# A minibinder against RNA 2',3'-cyclic phosphodiesterase

The binder covers a surface of strands and flanking loops on RNA 2',3'-cyclic phosphodiesterase from Bacillaceae, where aromatic side chains lie among charged ones. It has 65 residues, with a long loop connecting two helices. All structures and binding effects described here are computed; none is measured.

Target sequence: MTGQQTHYFYALELPGETKEMLKGTIHRLQGEFPFKTWVHPQDLHITLAFLGDAPEAKIQAANELIDAALNKTTTFKMEIDQLGIFGRKDSPRIFWAGLEKSNELNAVRNAVFTACEASGFTLETRPFSPHITIARKWVGEEAFKADLLEAMNPFKEELIFHAERVVLYKTHLGKSPKYEPITLFPLASRT

Starting binder: QPKTKKETLEDDLEILEMIMDDYGIPEEDTEGSGVATSTTPEEFIGWSDEDYDKLFAKLEKELAQ

The predicted pose of the binder on its target:
Amino acid sequence: MTGQQTHYFYALELPGETKEMLKGTIHRLQGEFPFKTWVHPQDLHITLAFLGDAPEAKIQAANELIDAALNKTTTFKMEIDQLGIFGRKDSPRIFWAGLEKSNELNAVRNAVFTACEASGFTLETRPFSPHITIARKWVGEEAFKADLLEAMNPFKEELIFHAERVVLYKTHLGKSPKYEPITLFPLASRT
Amino acid sequence: QPKTKKETLEDDLEILEMIMDDYGIPEEDTEGSGVATSTTPEEFIGWSDEDYDKLFAKLEKELAQ
């Protein structure tokens, strides 16, 4: 395997105010959940399509299609409402903040995904599972207990924000923050 | 500067976590190979949690050496 690859992904950007609110929440969760790595607040996002190492020509083609597809898409409400995990139940690899179901988010993701496929990318075909990753790799001395997800859920009163931009991010491995915005796709204002 | 073996393994683990994060909710068993020769995302399409766990364990063992 090589560690010199430059990775790209499209994401729904979180507003700065939302990142600041999540920063406070993450700080409290750090006291309760021994994960090895916690995501820098500036790196918080909702992944729409992960490209990996990608030729500039394919990225440019996808950008043009995404720009056209999102041209008339308006901003919409998003709700953060739960905690979740991916990976082994007793030792999860991914710890995330979850989202209430959103037809608007699914439509935006489908537009981005379809544009990437039309540009020659081969992408994961499993159903879209939108989430905001907040930490990685459980390192607690005891097995992770799923009961803690509900018991420690800081989003019992939902955190609401408005989706305003899709962003193409470039990854800088080994850095924090690590994601550089390359291309912005602003959604249209309702007003 | 060229990266050390340790730094390359650390990068590979970080990339693998990002791939699993983006790909990593199996609804059902899929047609993934469970074998990867690189950190190219296409090699991980359809991987189960068990496939990822085995590769993570291998890389983490190598890093500890």
């Amino acid at each position: 395997m090589t560690g010199q690859q430059t990775h790209y992904f499209y994401a729904l950007e979180l507003p700065g105010e939302t990142k600041e609110m999540l920063k406070g929440t993450i700080h409290r969760l750090q006291g309760e959940f021994p994960f090895k790595t916690w995501v820098h607040p500036q790196d918080l996002h909702i992944t729409l399509a992960f490209l990996g190492d990608a030729p500039e020509a394919k990225i440019q083609a996808a950008n043009e299609l995404i720009d056209a597809a999102l041209n008339k898409t308006t901003t919409f409400k998003m709700e953060i409402d739960q905690l979740g995990i991916f990976g082994r139940k007793d030792s999860p690899r991914i710890f995330w903040a979850g989202l209430e179901k959103s037809n608007e988010l699914n439509a935006v993701r489908n537009a981005v995904f379809t544009a990437c496929e039309a540009s020659g990318f081969t992408l994961e075909t499993r159903p879209f599972s939108p989430h905001i990753t907040i930490a990685r790799k459980w390192v607690g001395e005891e097995a992770f207990k799923a009961d803690l997800l509900e018991a420690m859920n800081p989003f019992k009163e939902e955190l609401i924000f408005h989706a305003e931009r899709v962003v193409l991010y470039k990854t800088h491995l080994g850095k924090s923050p690590k994601y550089e915005p390359i291309t912005l796709f602003p959604l249209a204002s309702r007003t | 500067q060229p990266k050390t073996k340790k730094e390359t393994l650390e990068d590979d683990l970080e990339i693998l976590e990002m791939i699993m994060d983006d790909y990593g909710i199996p609804e059902e068993d899929t047609e993934g190979s469970g074998v990867a020769t690189s950190t190219t995302p296409e090699e991980f399409i359809g991987w189960s949690d068990e496939d990822y766990d085995k590769l993570f364990a291998k890389l983490e063992k190598e890093l500890a050496q």

Each step edits the binder and is compared with the baseline, the best design so far.

## The binder's loop and first helix

Step 1. Loop residue Phe44 only grazes target Glu124. What does p.Phe44Asp do?

Prediction: The edit is computed to be unfavorable, and the baseline stays. The variant cannot be placed reliably on the target. With so little target contact, the ring may serve to support the binder's own fold.

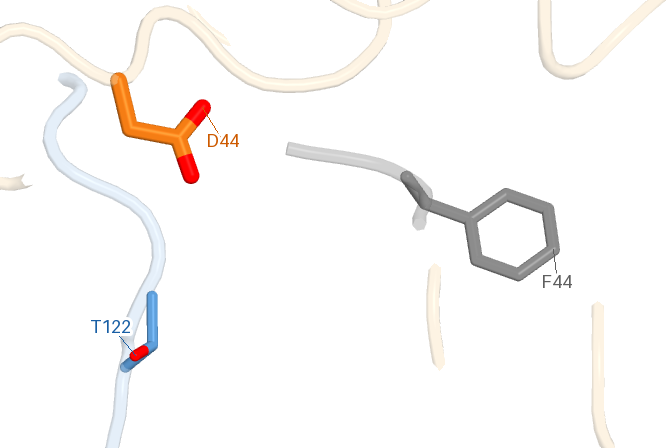
The p.Phe44Asp variant is laid onto the earlier pose near target Thr122, with the old side chain gray, the new one orange and the target blue. The close-ups each come from a single predicted structure, whose polar contacts are dashed; the text goes by what most predictions agree on, which may be fewer bonds.

Step 2. Asp22, in the first helix, rests against target Thr47 and Phe50. How does p.Asp22Ala fare?

Prediction: Predicted affinity increases, and this becomes the baseline. Ala22 keeps the Phe50 contact, while binder Glu17, Met20 and Ile25 gain packing against target Arg93, Phe86 and Arg126, respectively. A methyl group probably suits the aromatic neighbor better than a carboxylate, which is costly to remove from water.

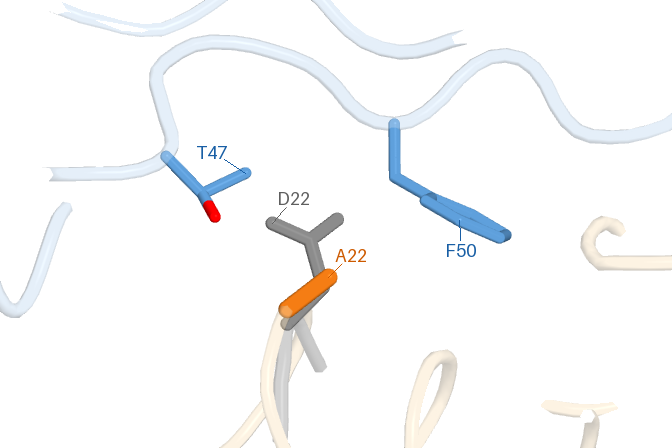
The p.Asp22Ala edit is shown with target Thr47 and Phe50.

Step 3. Binder Ala22 now touches target Phe50, and binder Phe44 still skims target Glu124. What follows from p.Ala22Leu + p.Phe44His?

Prediction: The pair is predicted to be very harmful and is dropped. No dependable pose emerges. Leucine may crowd the site, histidine may unsettle the loop, or both.

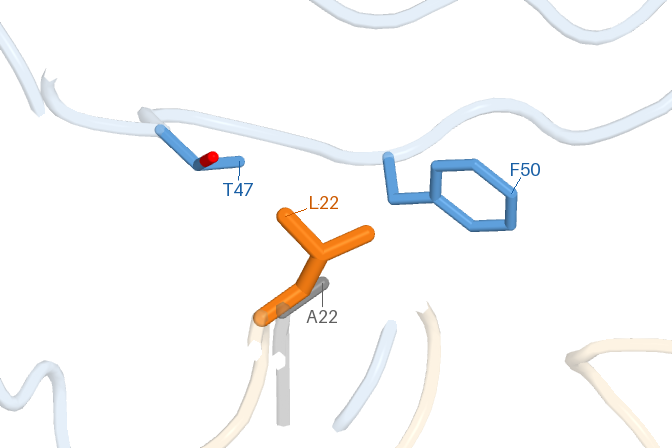
The p.Ala22Leu edit appears beside target Thr47 and Phe50.

Step 4. Met20, in the first helix, contacts target Phe86, Arg93 and Ile94. What is the effect of p.Met20Phe?

Prediction: It is predicted to be harmless, but is not adopted. Phe20 keeps those partners and adds target Gly87, while binder Asp49 loses its hydrogen bond to that glycine. Gains and losses may cancel.

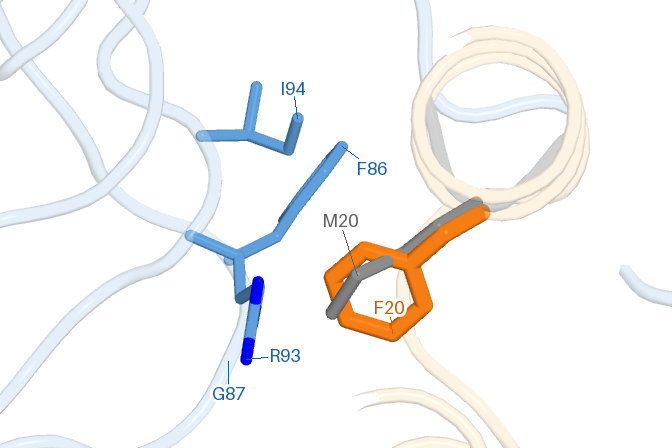
Target Phe86, Gly87, Arg93 and Ile94 are drawn with p.Met20Phe.

Step 5. Back in the loop, Phe44 has only its faint contact with target Glu124. How does p.Phe44Ser compare?

Prediction: Predicted affinity decreases, so phenylalanine stays. Serine makes equally little contact, but binder Met18 loses target Phe50, among other shifts. This suggests that the ring helps position other binder residues.

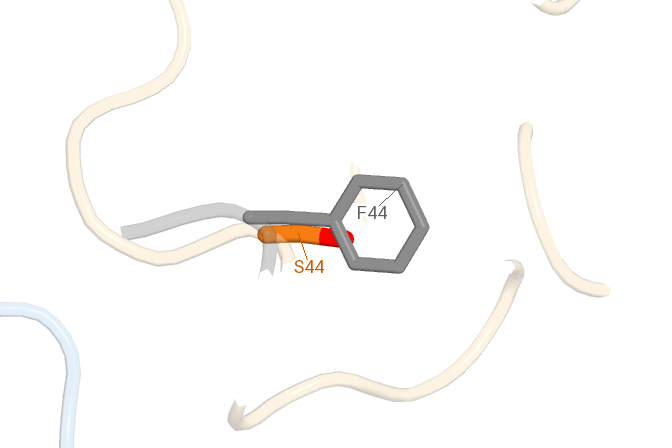
The p.Phe44Ser edit has no target residue near enough to draw.

Step 6. Loop residue Pro41 lies against target Phe50 and Gly52. What happens with p.Pro41Val?

Prediction: The edit is predicted to be harmful and is set aside. Valine keeps Phe50 but loses Gly52, although binder Tyr23 gains hydrogen bonds to the target. Proline's ring may hold the loop in a shape that fits this patch.

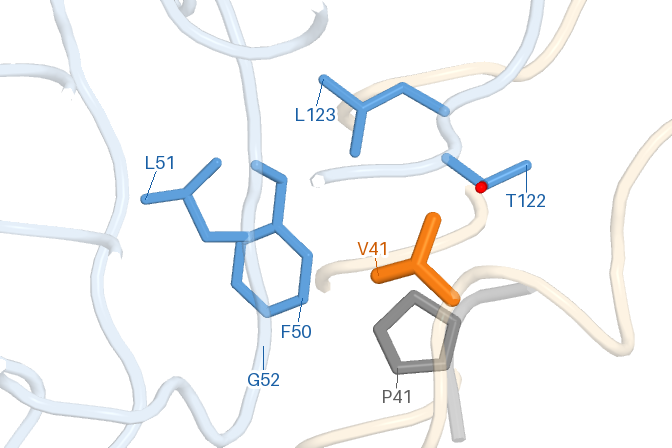
The p.Pro41Val edit is shown with target Phe50, Leu51, Gly52, Thr122 and Leu123.

## The binder's loop and second helix

Step 7. Loop residue Pro26 scarcely reaches target Phe86 and Ser129. What does p.Pro26Thr bring?

Prediction: It is predicted to be helpful and joins the baseline. Thr26 settles against Phe86, binder Ile25 forms a backbone-to-backbone hydrogen bond with target Gly87, and binder Glu27 meets target Arg88. A less constrained backbone plausibly lets this stretch approach the target.

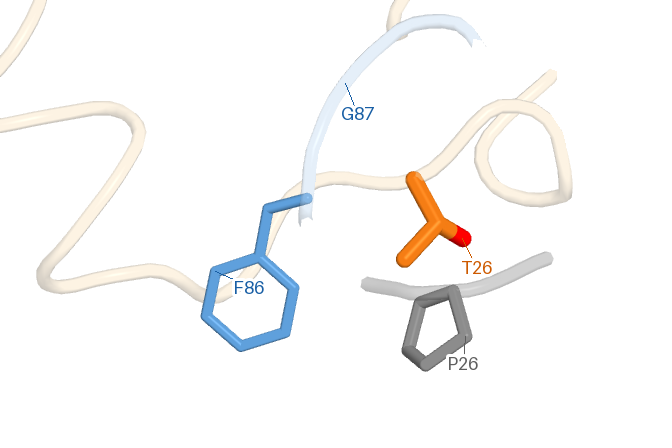
The p.Pro26Thr edit appears with target Phe86 and Gly87, the old binder laid onto the new pose.

Step 8. Loop residue Thr39 touches target Met1 and hydrogen-bonds to Thr2, Gln5 and His7. Asp49, in the binder's second helix, brushes target Gly87 and Arg88. How does p.Thr39Met + p.Asp49Leu fare?

Prediction: Predicted affinity increases greatly, and both edits are carried forward. Met39 keeps Met1 without the hydrogen bonds, while Leu49 packs against Gly87 and Arg88. Nonpolar packing may outweigh the lost polar contacts, but neither edit can be credited alone.

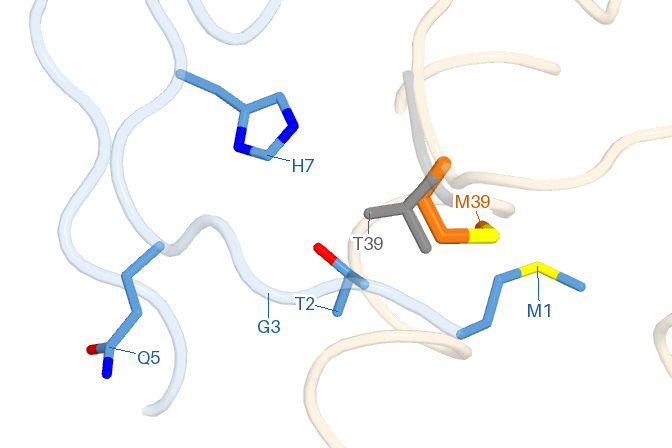
Target Met1, Thr2, Gly3, Gln5 and His7 are drawn with p.Thr39Met.

Step 9. Loop residue Ile45 lies along target Thr122, Leu123 and Glu124, and Phe56 of the binder's second helix leans on target Arg93. What does p.Ile45Asn + p.Phe56Glu do?

Prediction: The pair is computed to be unfavorable and is dropped. Asn45 hydrogen-bonds to the target backbone but packs only against Glu124. Glu56 forms salt bridges with target Arg93 and Lys137, while binder Glu60 loses its bridge to Arg93. The new polar contacts apparently fail to repay these losses.

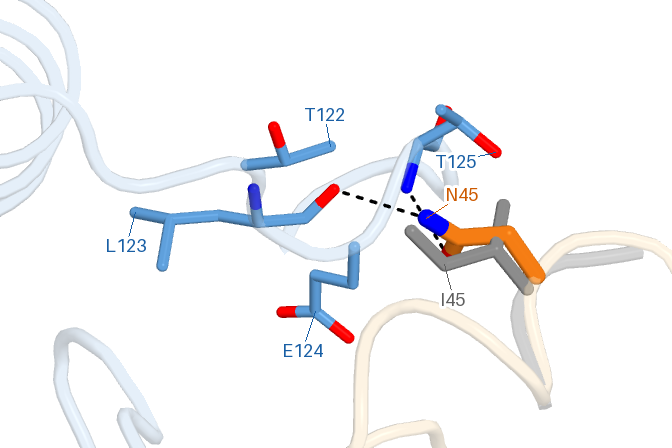
The p.Ile45Asn edit is shown with target Thr122, Leu123, Glu124 and Thr125.

## Across the binder's helices and loop

Step 10. Thr8, in the first helix, lightly touches target Thr2. What comes of p.Thr8His?

Prediction: Predicted affinity is about the same, and the baseline stands. His8 grazes target Gln4 instead, so neither side chain seems to contribute much.

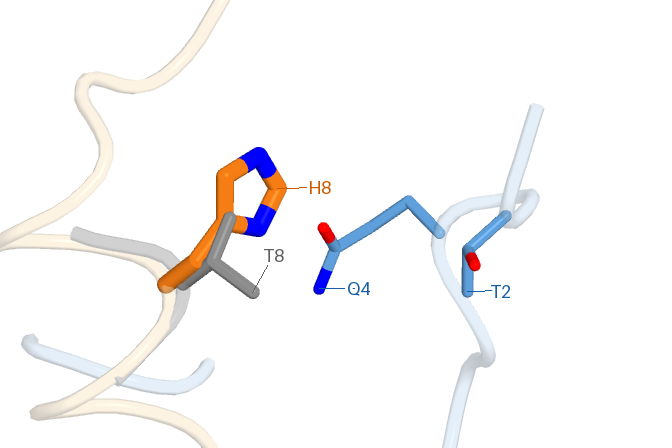
The p.Thr8His edit appears near target Thr2 and Gln4.

Step 11. Loop residue Glu27 contacts target Arg88, hydrogen-bonds to the Lys89 backbone and sits near the like-charged Asp90. What about p.Glu27Trp?

Prediction: The edit is computed to be neutral and is not kept. Trp27 packs against target Ile85 and Lys89, and its backbone bonds to that of target Gly87. One set of contacts seems to replace another.

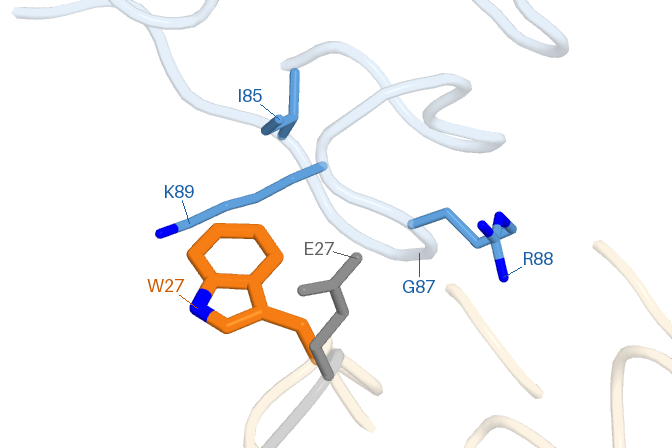
Target Ile85, Gly87, Arg88 and Lys89 are drawn with p.Glu27Trp.

Step 12. Loop residues Met39 and Glu42 rest on target Met1 and Thr122, respectively. How does p.Met39Asn + p.Glu42Asn compare?

Prediction: Predicted affinity decreases, and the baseline stays. Asn39 finds no stable partner, Asn42 hardly reaches Thr122, and binder Met18 and Pro41 both lose target Phe50. Reduced packing is a likely cause, though each edit's share is unknown.

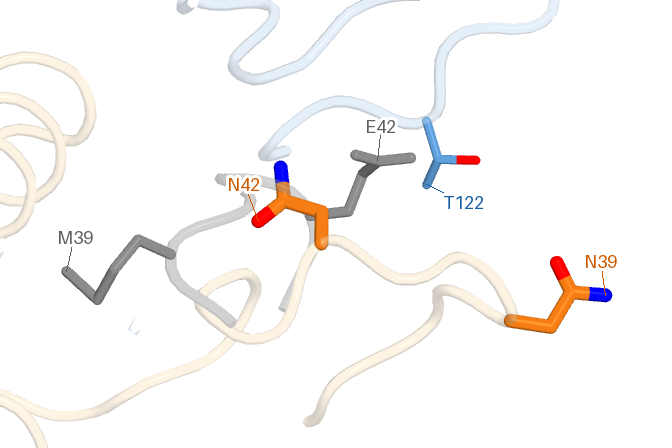
The p.Met39Asn + p.Glu42Asn pair appears with target Thr122, the old binder laid onto the new pose.

Step 13. Glu17, in the first helix, forms a salt bridge with target Arg93 and touches Arg136. What does p.Glu17Asp do?

Prediction: It is predicted to be harmless, but Glu17 stays. Asp17 keeps the bridge, and its backbone hydrogen-bonds to Arg136, suggesting that either acid can serve.

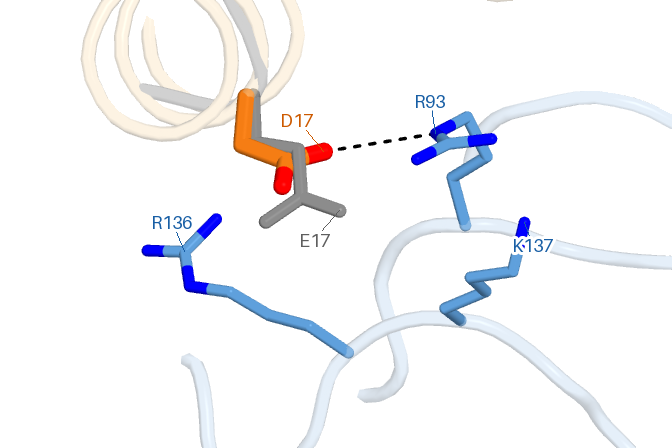
The p.Glu17Asp edit is shown with target Arg93, Arg136 and Lys137.

Step 14. Loop residue Gly24 makes marginal contact with target Phe86 and Arg126. What follows from p.Gly24Ser?

Prediction: Predicted affinity holds roughly level, and the baseline is unchanged. Ser24 packs against Phe86 while binder Met39 loses target Met1, possibly an even trade.

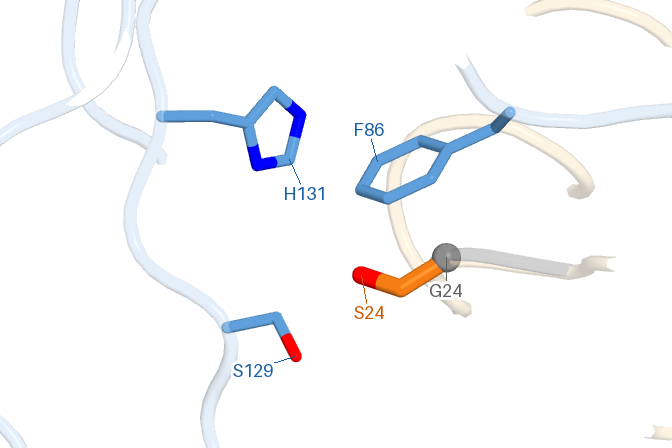
Target Phe86, Ser129 and His131 are drawn with p.Gly24Ser.

Step 15. Loop residue Glu42 sits against target Thr122. What is the effect of p.Glu42Gln?

Prediction: The edit is computed to be neutral and is not adopted. Gln42 keeps that contact and adds hydrogen bonds to the backbones of target Leu51 and Thr122. The negative charge appears dispensable.

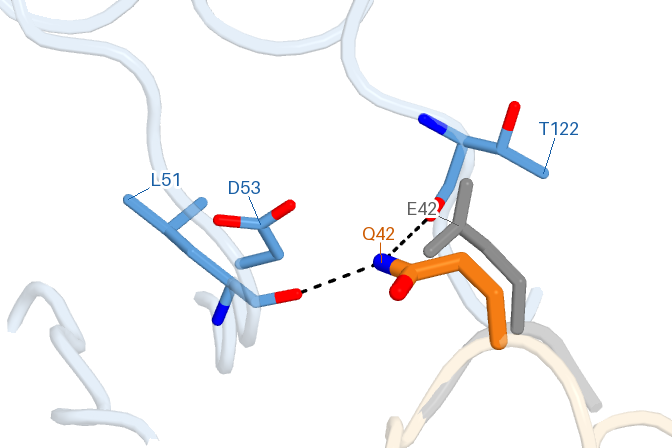
The p.Glu42Gln edit appears with target residues Leu51, Asp53 and Thr122.

Step 16. Loop residue Pro41 meets target Phe50 and Gly52, while Phe56 of the binder's second helix meets target Arg93. How does p.Pro41Lys + p.Phe56Ser fare?

Prediction: The pair is predicted to be harmful and is dropped. Lys41 contacts target Phe50, Leu51 and Thr122, and Ser56 hydrogen-bonds to Arg93. However, binder Ile45 loses target Leu123 and Glu124, and binder Glu60 loses its Arg93 bridge. Removing either ring could be responsible.

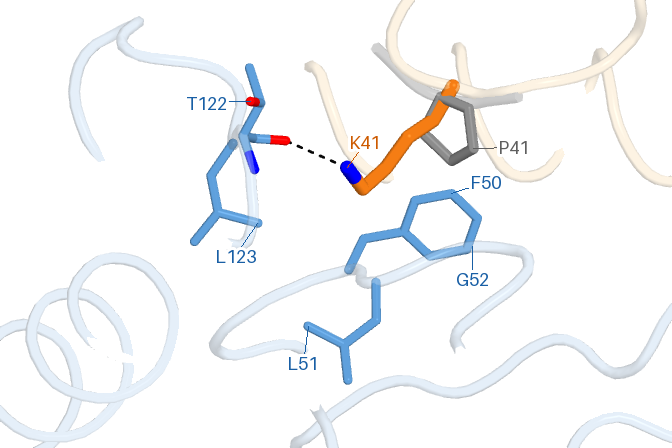
The p.Pro41Lys edit is shown with target Phe50, Leu51, Gly52, Thr122 and Leu123.

## The whole interface

The best design comes from step 8 and carries p.Asp22Ala + p.Pro26Thr + p.Thr39Met + p.Asp49Leu. Its interface is confidently modelled, and its predicted affinity is far above that of the start.

Final binder: QPKTKKETLEDDLEILEMIMDAYGITEEDTEGSGVATSMTPEEFIGWSLEDYDKLFAKLEKELAQ

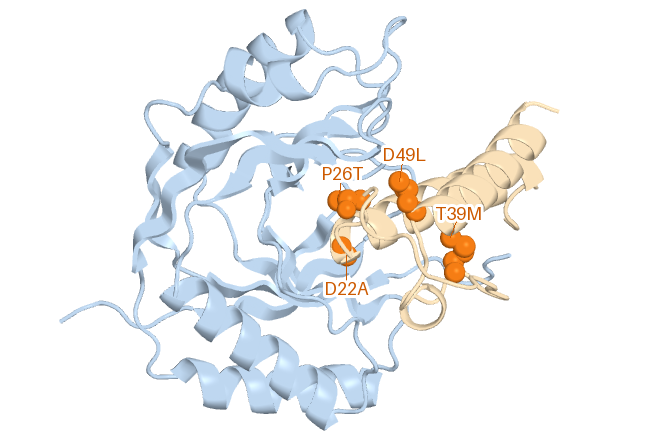
The final complex shows the target in pale blue and the binder in pale orange, with side chains that differ from the start as orange spheres.

The predictions favor small, nonpolar Ala22 and rigid Pro41 against target Phe50, Thr26 beside target Phe86, and the nonpolar pair Met39 and Leu49 against target Met1, Gly87 and Arg88. They also favor keeping binder Phe44, despite its scant contact, and, on evidence from paired edits only, hydrophobic Ile45 and Phe56.

In the model, binder Ile15 and Met18 add packing, while the acids Glu14, Glu17, Asp21, Asp29 and Glu60 pair with target lysines and arginines. Of these, only Glu17 is varied. Binder positions 8, 17, 20, 24, 27 and 42 each tolerate the single edit tried.

The predictions argue against aspartate at 22, valine at 41, small polar residues at 44, and especially Leu22 combined with His44. They also disfavor the paired edits that exchange nonpolar packing for polar side chains, even where new hydrogen bonds or salt bridges form.